Researcher: The target is a thioredoxin family protein from Cyanobacteriota: MRQNRLILFSRAGCCLCEGLEARLRKLALEHLTPPLTLSVIDIDGADVTSEENARYSLEIPVLFIELKSPVRRFELPRVSPRLTEEGLLNWLKKNLQEKMERI

The starting antibody Fv, numbered sequentially along each chain, is: VH: QVQLVQSGAEVKKPGASVKVSCKGSGYTFTKFDMHWVRQAPGQRLEWIGEIDPEDGDAKYNQKFKGRVTLTVDISASTAYMELSSLRSEDTAVYYCARDDIVTNGFIWGQGTLVTVSS VL: DVVMTQSPLSLPVTPGEPASISCRSSQSLLFSDDYSFLNWYLQKPGQSPQLLIYGASNRASGVPDRFSGSGSGTDFTLKISRVEAEDVGVYYCMQNLELPLTFGQGTKVEIK

The predicted pose of the binder on its target:
Amino acid sequence: MRQNRLILFSRAGCCLCEGLEARLRKLALEHLTPPLTLSVIDIDGADVTSEENARYSLEIPVLFIELKSPVRRFELPRVSPRLTEEGLLNWLKKNLQEKMERI
Amino acid sequence: QVQLVQSGAEVKKPGASVKVSCKGSGYTFTKFDMHWVRQAPGQRLEWIGEIDPEDGDAKYNQKFKGRVTLTVDISASTAYMELSSLRSEDTAVYYCARDDIVTNGFIWGQGTLVTVSS
Amino acid sequence: DVVMTQSPLSLPVTPGEPASISCRSSQSLLFSDDYSFLNWYLQKPGQSPQLLIYGASNRASGVPDRFSGSGSGTDFTLKISRVEAEDVGVYYCMQNLELPLTFGQGTKVEIK
Repeated sequence: MRQNRLILFSRAGCCLCEGLEARLRKLALEHLTPPLTLSVIDIDGADVTSEENARYSLEIPVLFIELKSPVRRFELPRVSPRLTEEGLLNWLKKNLQEKMERI
Repeated sequence: QVQLVQSGAEVKKPGASVKVSCKGSGYTFTKFDMHWVRQAPGQRLEWIGEIDPEDGDAKYNQKFKGRVTLTVDISASTAYMELSSLRSEDTAVYYCARDDIVTNGFIWGQGTLVTVSS
Repeated sequence: DVVMTQSPLSLPVTPGEPASISCRSSQSLLFSDDYSFLNWYLQKPGQSPQLLIYGASNRASGVPDRFSGSGSGTDFTLKISRVEAEDVGVYYCMQNLELPLTFGQGTKVEIK
């Protein structure tokens, strides 16, 4: 079964991005509904178009949920940098619950 | 720049098989699903299936189940679609396509005309 | 399977005049409060399809602002405020909410 993903647009040297990534890697994302696997995408790298770079490069860190079969992605609200690890997990649960209840 | 380059046009007889290739470049091949879509003359676009290059898992439109096989060669960044037991109604342009993160839309290859005639 | 139905199937237009194309799905394409998994493509003669509108109403990069999309759930509309000669081709709606992915029949827009 293919895993749904939490996508983080990030850049090396972005302190907010690196802090968020570190907190996300400590979370039990597999316990979310649906379970998620973290995927970090370099906003300046090969997997991002120039249009995507232009749109998001000043807004990072940015989070998307990716659902499989078919692939469907949607952007999450900007996350507060002041959330604790537990606060971040609860924030993710709430946003996922709201999206999944509407489908 | 993302590019999907497909193999050249093919002419086949009924009952034969065809294998169309699609080479992806300008992105990390294993991070994005590859889709296959066809268009017979004067007909609508028709989704054939998708494959996840990371694990080779494929999903098929039931209309083609048993006749179509999707595969990948990761080392060559190339996806393949093989359609067997060809019939004249399989004459179509066959496209590969990769999804896009922001739009959830397709980035399309140039298409491969497959002509099935006796 | 989600059935996508377009009307009209043929749309001759005079340059400079508006055009409107309808797309209806057999079930809701709504995923969230304001997002429908409905894309519009233009296939110009001899070319691969190109994305015009995603999520029912968002213009893809590089698409002129004379193109607009509207609708939600099951009923969608693509509008061209002033048709230009370069807009000729076949327009398709496509749903990407459920497998198999499905397209409308196409609307052929041509200059009369």

Modeller: All the structures and binding changes discussed here are computed predictions, not measurements.

Researcher: The first mutant combines heavy-chain D33E with light-chain S61R. The aspartate forms a salt bridge with target R2 and touches V71, while the serine rests against target E51. What happens?

Modeller: Predicted binding is essentially unchanged, so the starting design remains the baseline. Both new residues keep the old contacts, and the arginine forms no salt bridge with target E51, which may be why it adds nothing evident.

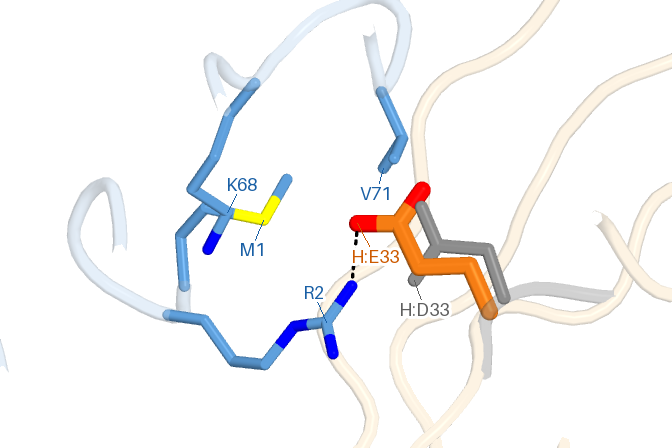
Heavy-chain D33E near target M1, R2, K68 and V71, with the old side chain gray, the new one orange and target residues blue. Dashes in these pictures mark polar contacts in a single prediction; the text goes by what most predictions agree on, which may be fewer bonds.

Researcher: What about heavy-chain T28R/E50D? The threonine hydrogen-bonds to target D47 through both backbone and side chain, and the glutamate pairs with target R2.

Modeller: This mutant is predicted to bind worse. Heavy-chain D50 still pairs with target R2. Heavy-chain R28 gains a salt bridge to target D47, but heavy-chain K31 loses its own, so the arginine may merely displace an existing partner. Either mutation could be responsible.

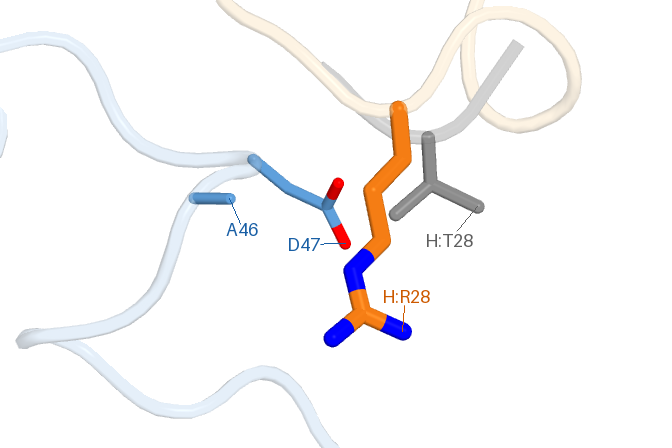
Heavy-chain T28R beside target A46 and D47.

Researcher: And heavy-chain T28V alone, replacing the hydroxyl that bonds to target D47 with a methyl?

Modeller: Predicted binding is reduced. Valine touches target D47 and keeps the backbone hydrogen bond, but cannot make the side-chain one. Since the shapes are similar, that missing bond is the likely cause.

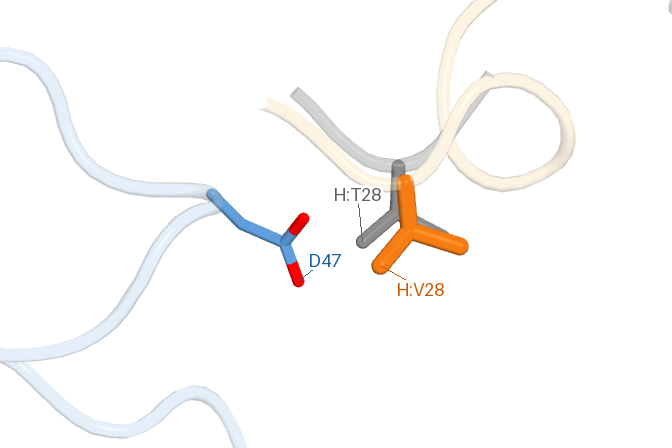
Heavy-chain T28V beside target D47.

Researcher: Heavy-chain D99 touches target V71 and forms a salt bridge with R73. What does D99E do?

Modeller: It leaves predicted binding about the same and is not kept. The salt bridge disappears, the contact with target V71 stays, and heavy-chain V102 now meets target F9. That contact may compensate, or the bridge may contribute little.

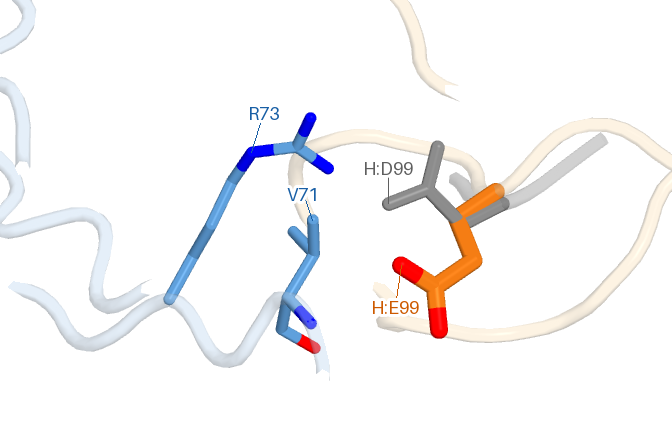
Heavy-chain D99E with target V71 and R73.

Researcher: Light-chain F37 lies against target R72. How does F37E fare?

Modeller: Predicted binding is improved, making this the new baseline. The glutamate lies against target R72 without a salt bridge. Light-chain F31 now reaches that arginine too, heavy-chain I101 gains a backbone hydrogen bond to target R73, and heavy-chain N104 shifts its hydrogen bond from the backbone of target R73 to that of V71. Removing the ring may let these loops settle more closely.

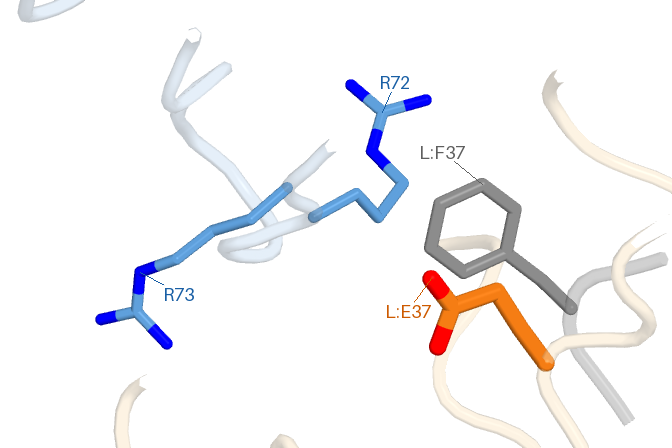
Light-chain F37E with target R72 and R73.

Researcher: Light-chain F31 now sits among target L67, R72, F74 and I103. What comes of F31Q?

Modeller: A predicted loss. Glutamine still touches target F74 and bonds to the backbone of R73, but gives up the other contacts. Light-chain S32 also leaves target F74, and light-chain D33 loses a salt bridge to target K99. This largely hydrophobic patch probably suits an aromatic ring better than an amide.

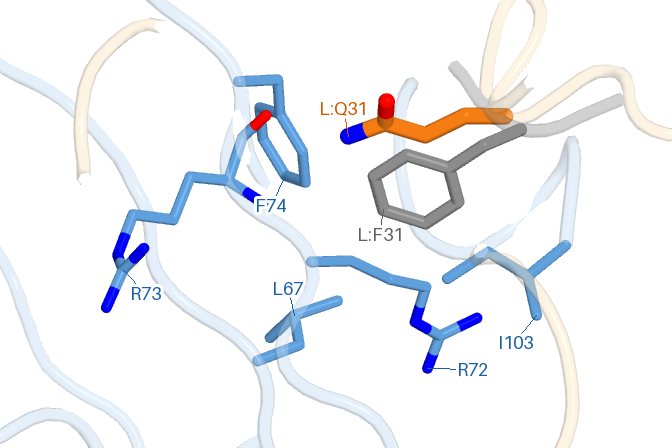
Light-chain F31Q among target L67, R72, R73, F74 and I103.

Researcher: Take heavy-chain T28K/F32Y. The threonine hydrogen-bonds to target D47, and the phenylalanine leans on the same residue.

Modeller: Predicted binding is much weaker. Lysine keeps only the backbone bond to target D47, while tyrosine stays in contact. Heavy-chain V102 loses its backbone bond to target E52, and heavy-chain D99 comes near the like-charged target E66. The lost hydrogen bonds plausibly matter, though I cannot apportion the effect between the mutations.

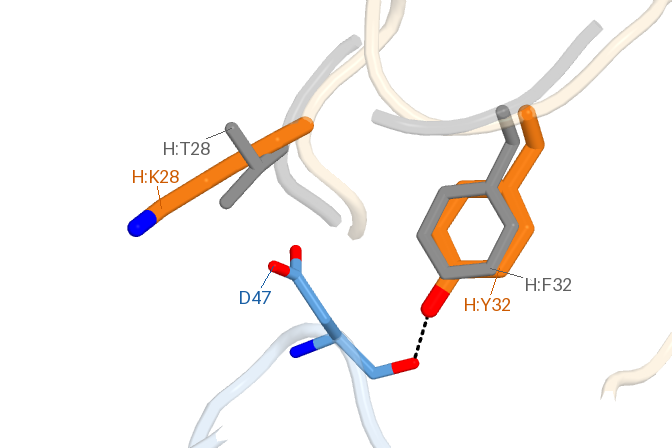
Heavy-chain T28K/F32Y around target D47.

Researcher: What if light-chain E37, lying against target R72, turns hydrophobic with E37I?

Modeller: Predicted binding barely moves, so glutamate stays. Isoleucine also touches target R72, suggesting that the earlier gain owed more to removing phenylalanine than to adding charge. The contacts of light-chain S32 with target F74 and light-chain D33 with target K99 vanish again, so they appear dispensable.

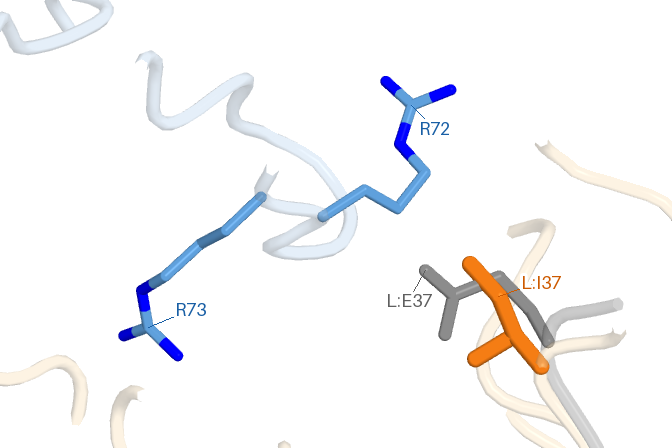
Light-chain E37I with target R72 and R73.

Researcher: Consider heavy-chain D33E with light-chain L99Y. In this baseline the aspartate pairs with target R2 and K68, and the leucine covers target S69 and P70.

Modeller: The pair is expected to enhance affinity, and both mutations join the baseline. Each residue keeps the same partners, so the contacts do not explain the gain. A tyrosine ring may fit well against proline, but neither mutation appears alone, so neither gets the credit.

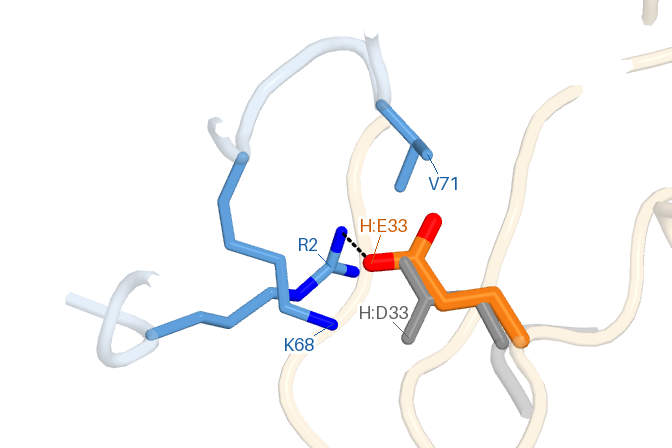
Heavy-chain D33E with target R2, K68 and V71.

Researcher: Heavy-chain D100 sits near the like charge of target E52 and makes a backbone hydrogen bond to target R73. What does D100L give?

Modeller: No appreciable change in predicted binding, and the baseline stands. Leucine keeps the backbone bond and removes the like-charge pairing, so that repulsion probably costs little.

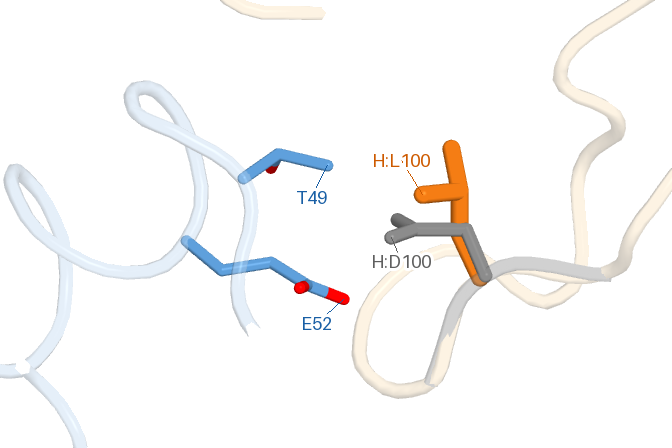
Heavy-chain D100L near target T49 and E52.

Researcher: How about heavy-chain F32Y by itself, adding a hydroxyl to the ring that leans on target D47?

Modeller: It is expected to reduce affinity. Tyrosine keeps the contact and adds a hydrogen bond to the backbone of target D47, but heavy-chain V102 loses its backbone bond to target E52. Both mutants carrying this tyrosine lose that bond, which suggests the hydroxyl disturbs CDR-H3.

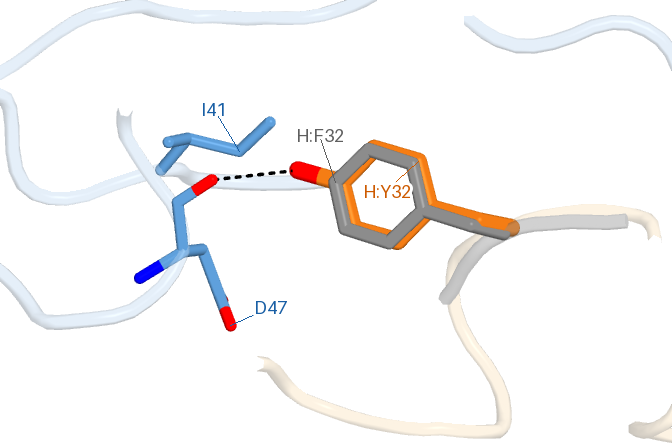
Heavy-chain F32Y with target I41 and D47.

Researcher: In light-chain N96D/E98I, the original asparagine only grazes target P70, V71 and R72, and the glutamate just brushes P70. What is the result?

Modeller: Predicted binding is weaker. Both new residues remain marginal, while heavy-chain N104 gains a hydrogen bond to target R73 and light-chain L97 meets target R72. These contacts do not account for the loss.

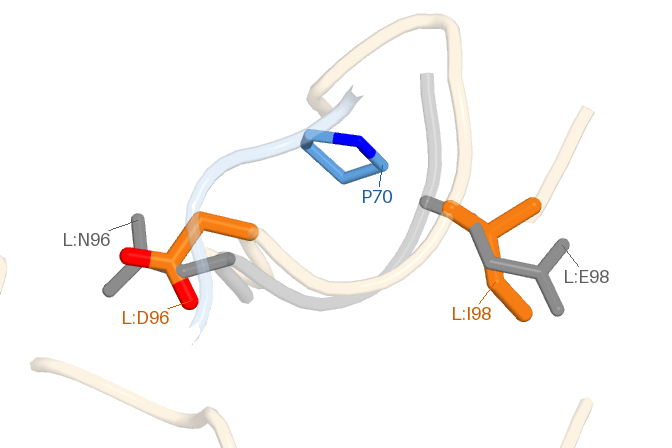
Light-chain N96D/E98I near target P70.

Researcher: And heavy-chain D99I with light-chain N96Y? That replaces the aspartate paired with target R73 and the asparagine skirting target P70, V71 and R72.

Modeller: The predicted loss is large, and the complex is too uncertain for its contacts to be described. Losing the salt bridge seems insufficient as an explanation, since heavy-chain D99E loses it harmlessly. A branched hydrophobic residue or a bulky ring may not fit here, but that is conjecture.

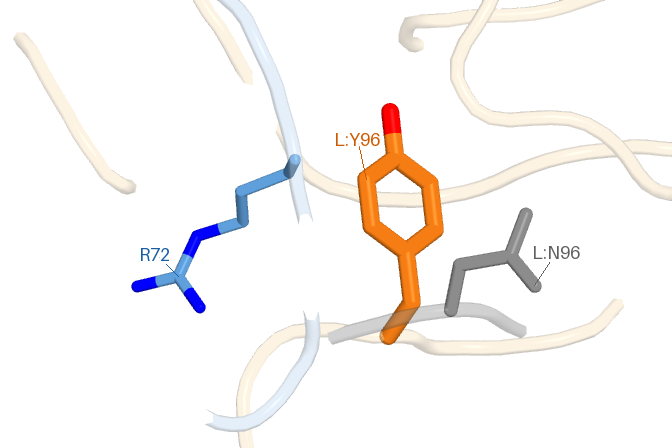
Light-chain N96Y near target R72.

Researcher: Heavy-chain K59 lies alongside target R2. Does K59I matter?

Modeller: Predicted binding is effectively unchanged, so lysine stays. Isoleucine also touches target R2, and heavy-chain D55 picks up a contact with target M1. The charge at this position appears unimportant.

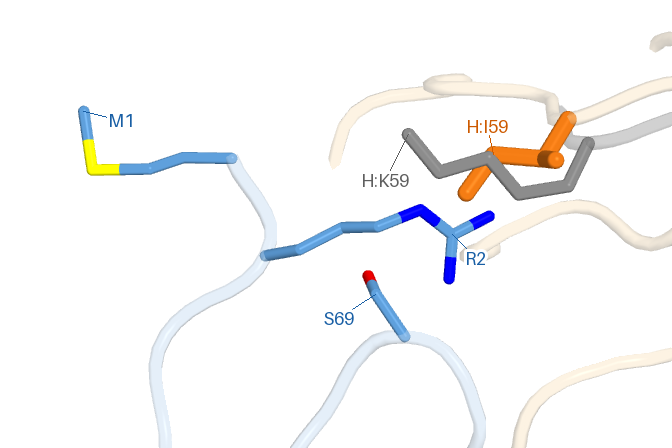
Heavy-chain K59I with target M1, R2 and S69.

Researcher: What about heavy-chain D100E with light-chain A60R? The aspartate is near target E52, with its backbone bonded to target R73, and the alanine has no consistent target contact.

Modeller: This mutant is predicted to bind better and becomes the baseline. Light-chain R60 forms a salt bridge with target E51. Heavy-chain E100 keeps the backbone bond, touches target T49 and E52, and hydrogen-bonds to T49. Together these additions apparently outweigh the glutamate's closeness to the acidic target E51 and E52, and a lost bond between heavy-chain K31 and the backbone of target V40. Their separate contributions are unknown.

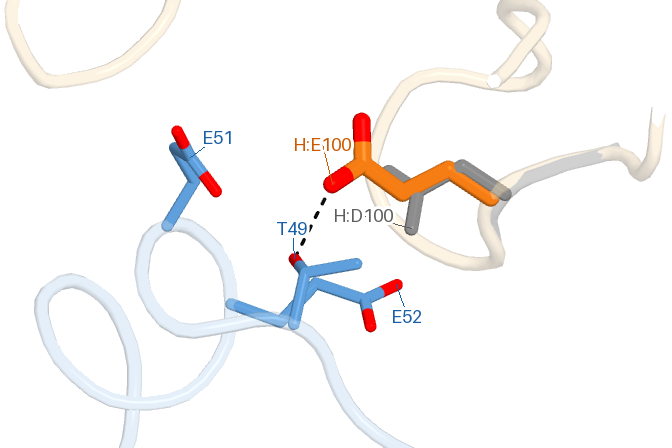
Heavy-chain D100E with target T49, E51 and E52.

Researcher: Heavy-chain I101 nestles against target I7, F9 and R73, with backbone hydrogen bonds to E52 and R73. What follows from I101T?

Modeller: It is predicted to bind about equally well, so isoleucine is retained. Threonine loses target I7 but keeps the rest, and heavy-chain Q1 gains a hydrogen bond to target S50. The backbone bonds may count for more here than the full hydrophobic bulk.

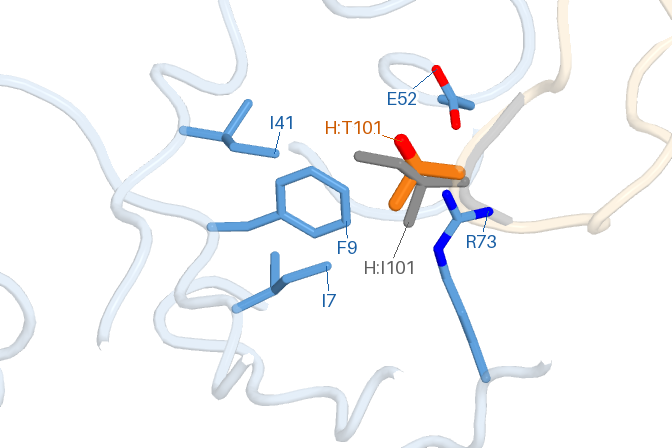
Heavy-chain I101T among target I7, F9, I41, E52 and R73.

Researcher: How does heavy-chain T28H fare, replacing the threonine whose backbone and hydroxyl both bond to target D47?

Modeller: Predicted binding is stronger, and histidine enters the baseline. It preserves both kinds of hydrogen bond while also pressing against target D47, and heavy-chain I107 now touches target T49. Valine and lysine lack the side-chain bond, and arginine substitutes a salt bridge, so hydrogen bonding with a closer fit is the likely advantage.

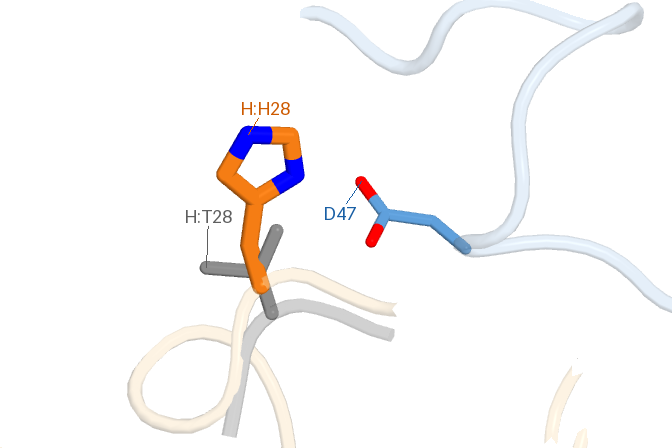
Heavy-chain T28H beside target D47.

Researcher: Which design is best overall?

Modeller: The one carrying heavy-chain T28H/D33E/D100E and light-chain F37E/A60R/L99Y. It is predicted to bind far better than the start, with a confidently modelled interface: VH: QVQLVQSGAEVKKPGASVKVSCKGSGYHFTKFEMHWVRQAPGQRLEWIGEIDPEDGDAKYNQKFKGRVTLTVDISASTAYMELSSLRSEDTAVYYCARDEIVTNGFIWGQGTLVTVSS VL: DVVMTQSPLSLPVTPGEPASISCRSSQSLLFSDDYSELNWYLQKPGQSPQLLIYGASNRRSGVPDRFSGSGSGTDFTLKISRVEAEDVGVYYCMQNLEYPLTFGQGTKVEIK

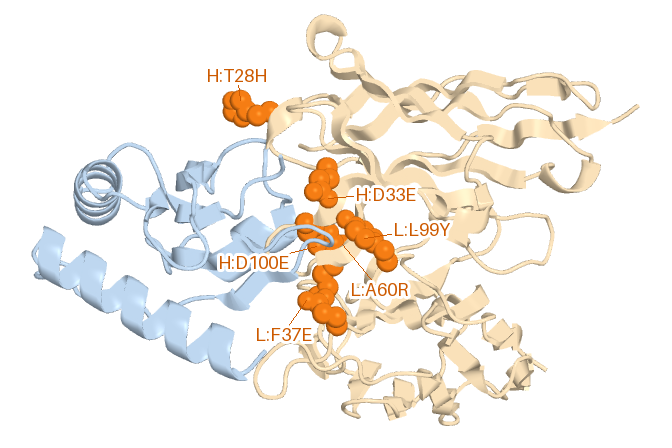
The whole final complex, with the target pale blue, the binder pale orange and side chains that differ from the start as orange spheres.

Researcher: So what does this target want from a binder?

Modeller: The predictions favor acidic residues around target R2, including heavy-chain E33, E50 and D57. At target D47 they favor a hydrogen-bonding histidine at heavy-chain 28, lysine at 31 and phenylalanine at 32. Heavy-chain residues 100 to 102 supply backbone hydrogen bonds to target E52 and R73, with some side-chain freedom at 100 and 101.

Light-chain 31 does best with phenylalanine against the hydrophobic patch around target F74, whereas light-chain 37 prefers a smaller, nonaromatic residue. Light-chain Y99 over target P70 and light-chain R60 opposite target E51 are supported only together with their accompanying heavy-chain mutations.

The predictions argue against valine at heavy-chain 28, tyrosine at heavy-chain 32 and glutamine at light-chain 31. Less certainly, because the evidence comes from double mutants, they discourage long basic residues at heavy-chain 28 and changes to light-chain N96. An added hydrogen bond or salt bridge does not ensure a predicted gain, especially when an existing one is lost.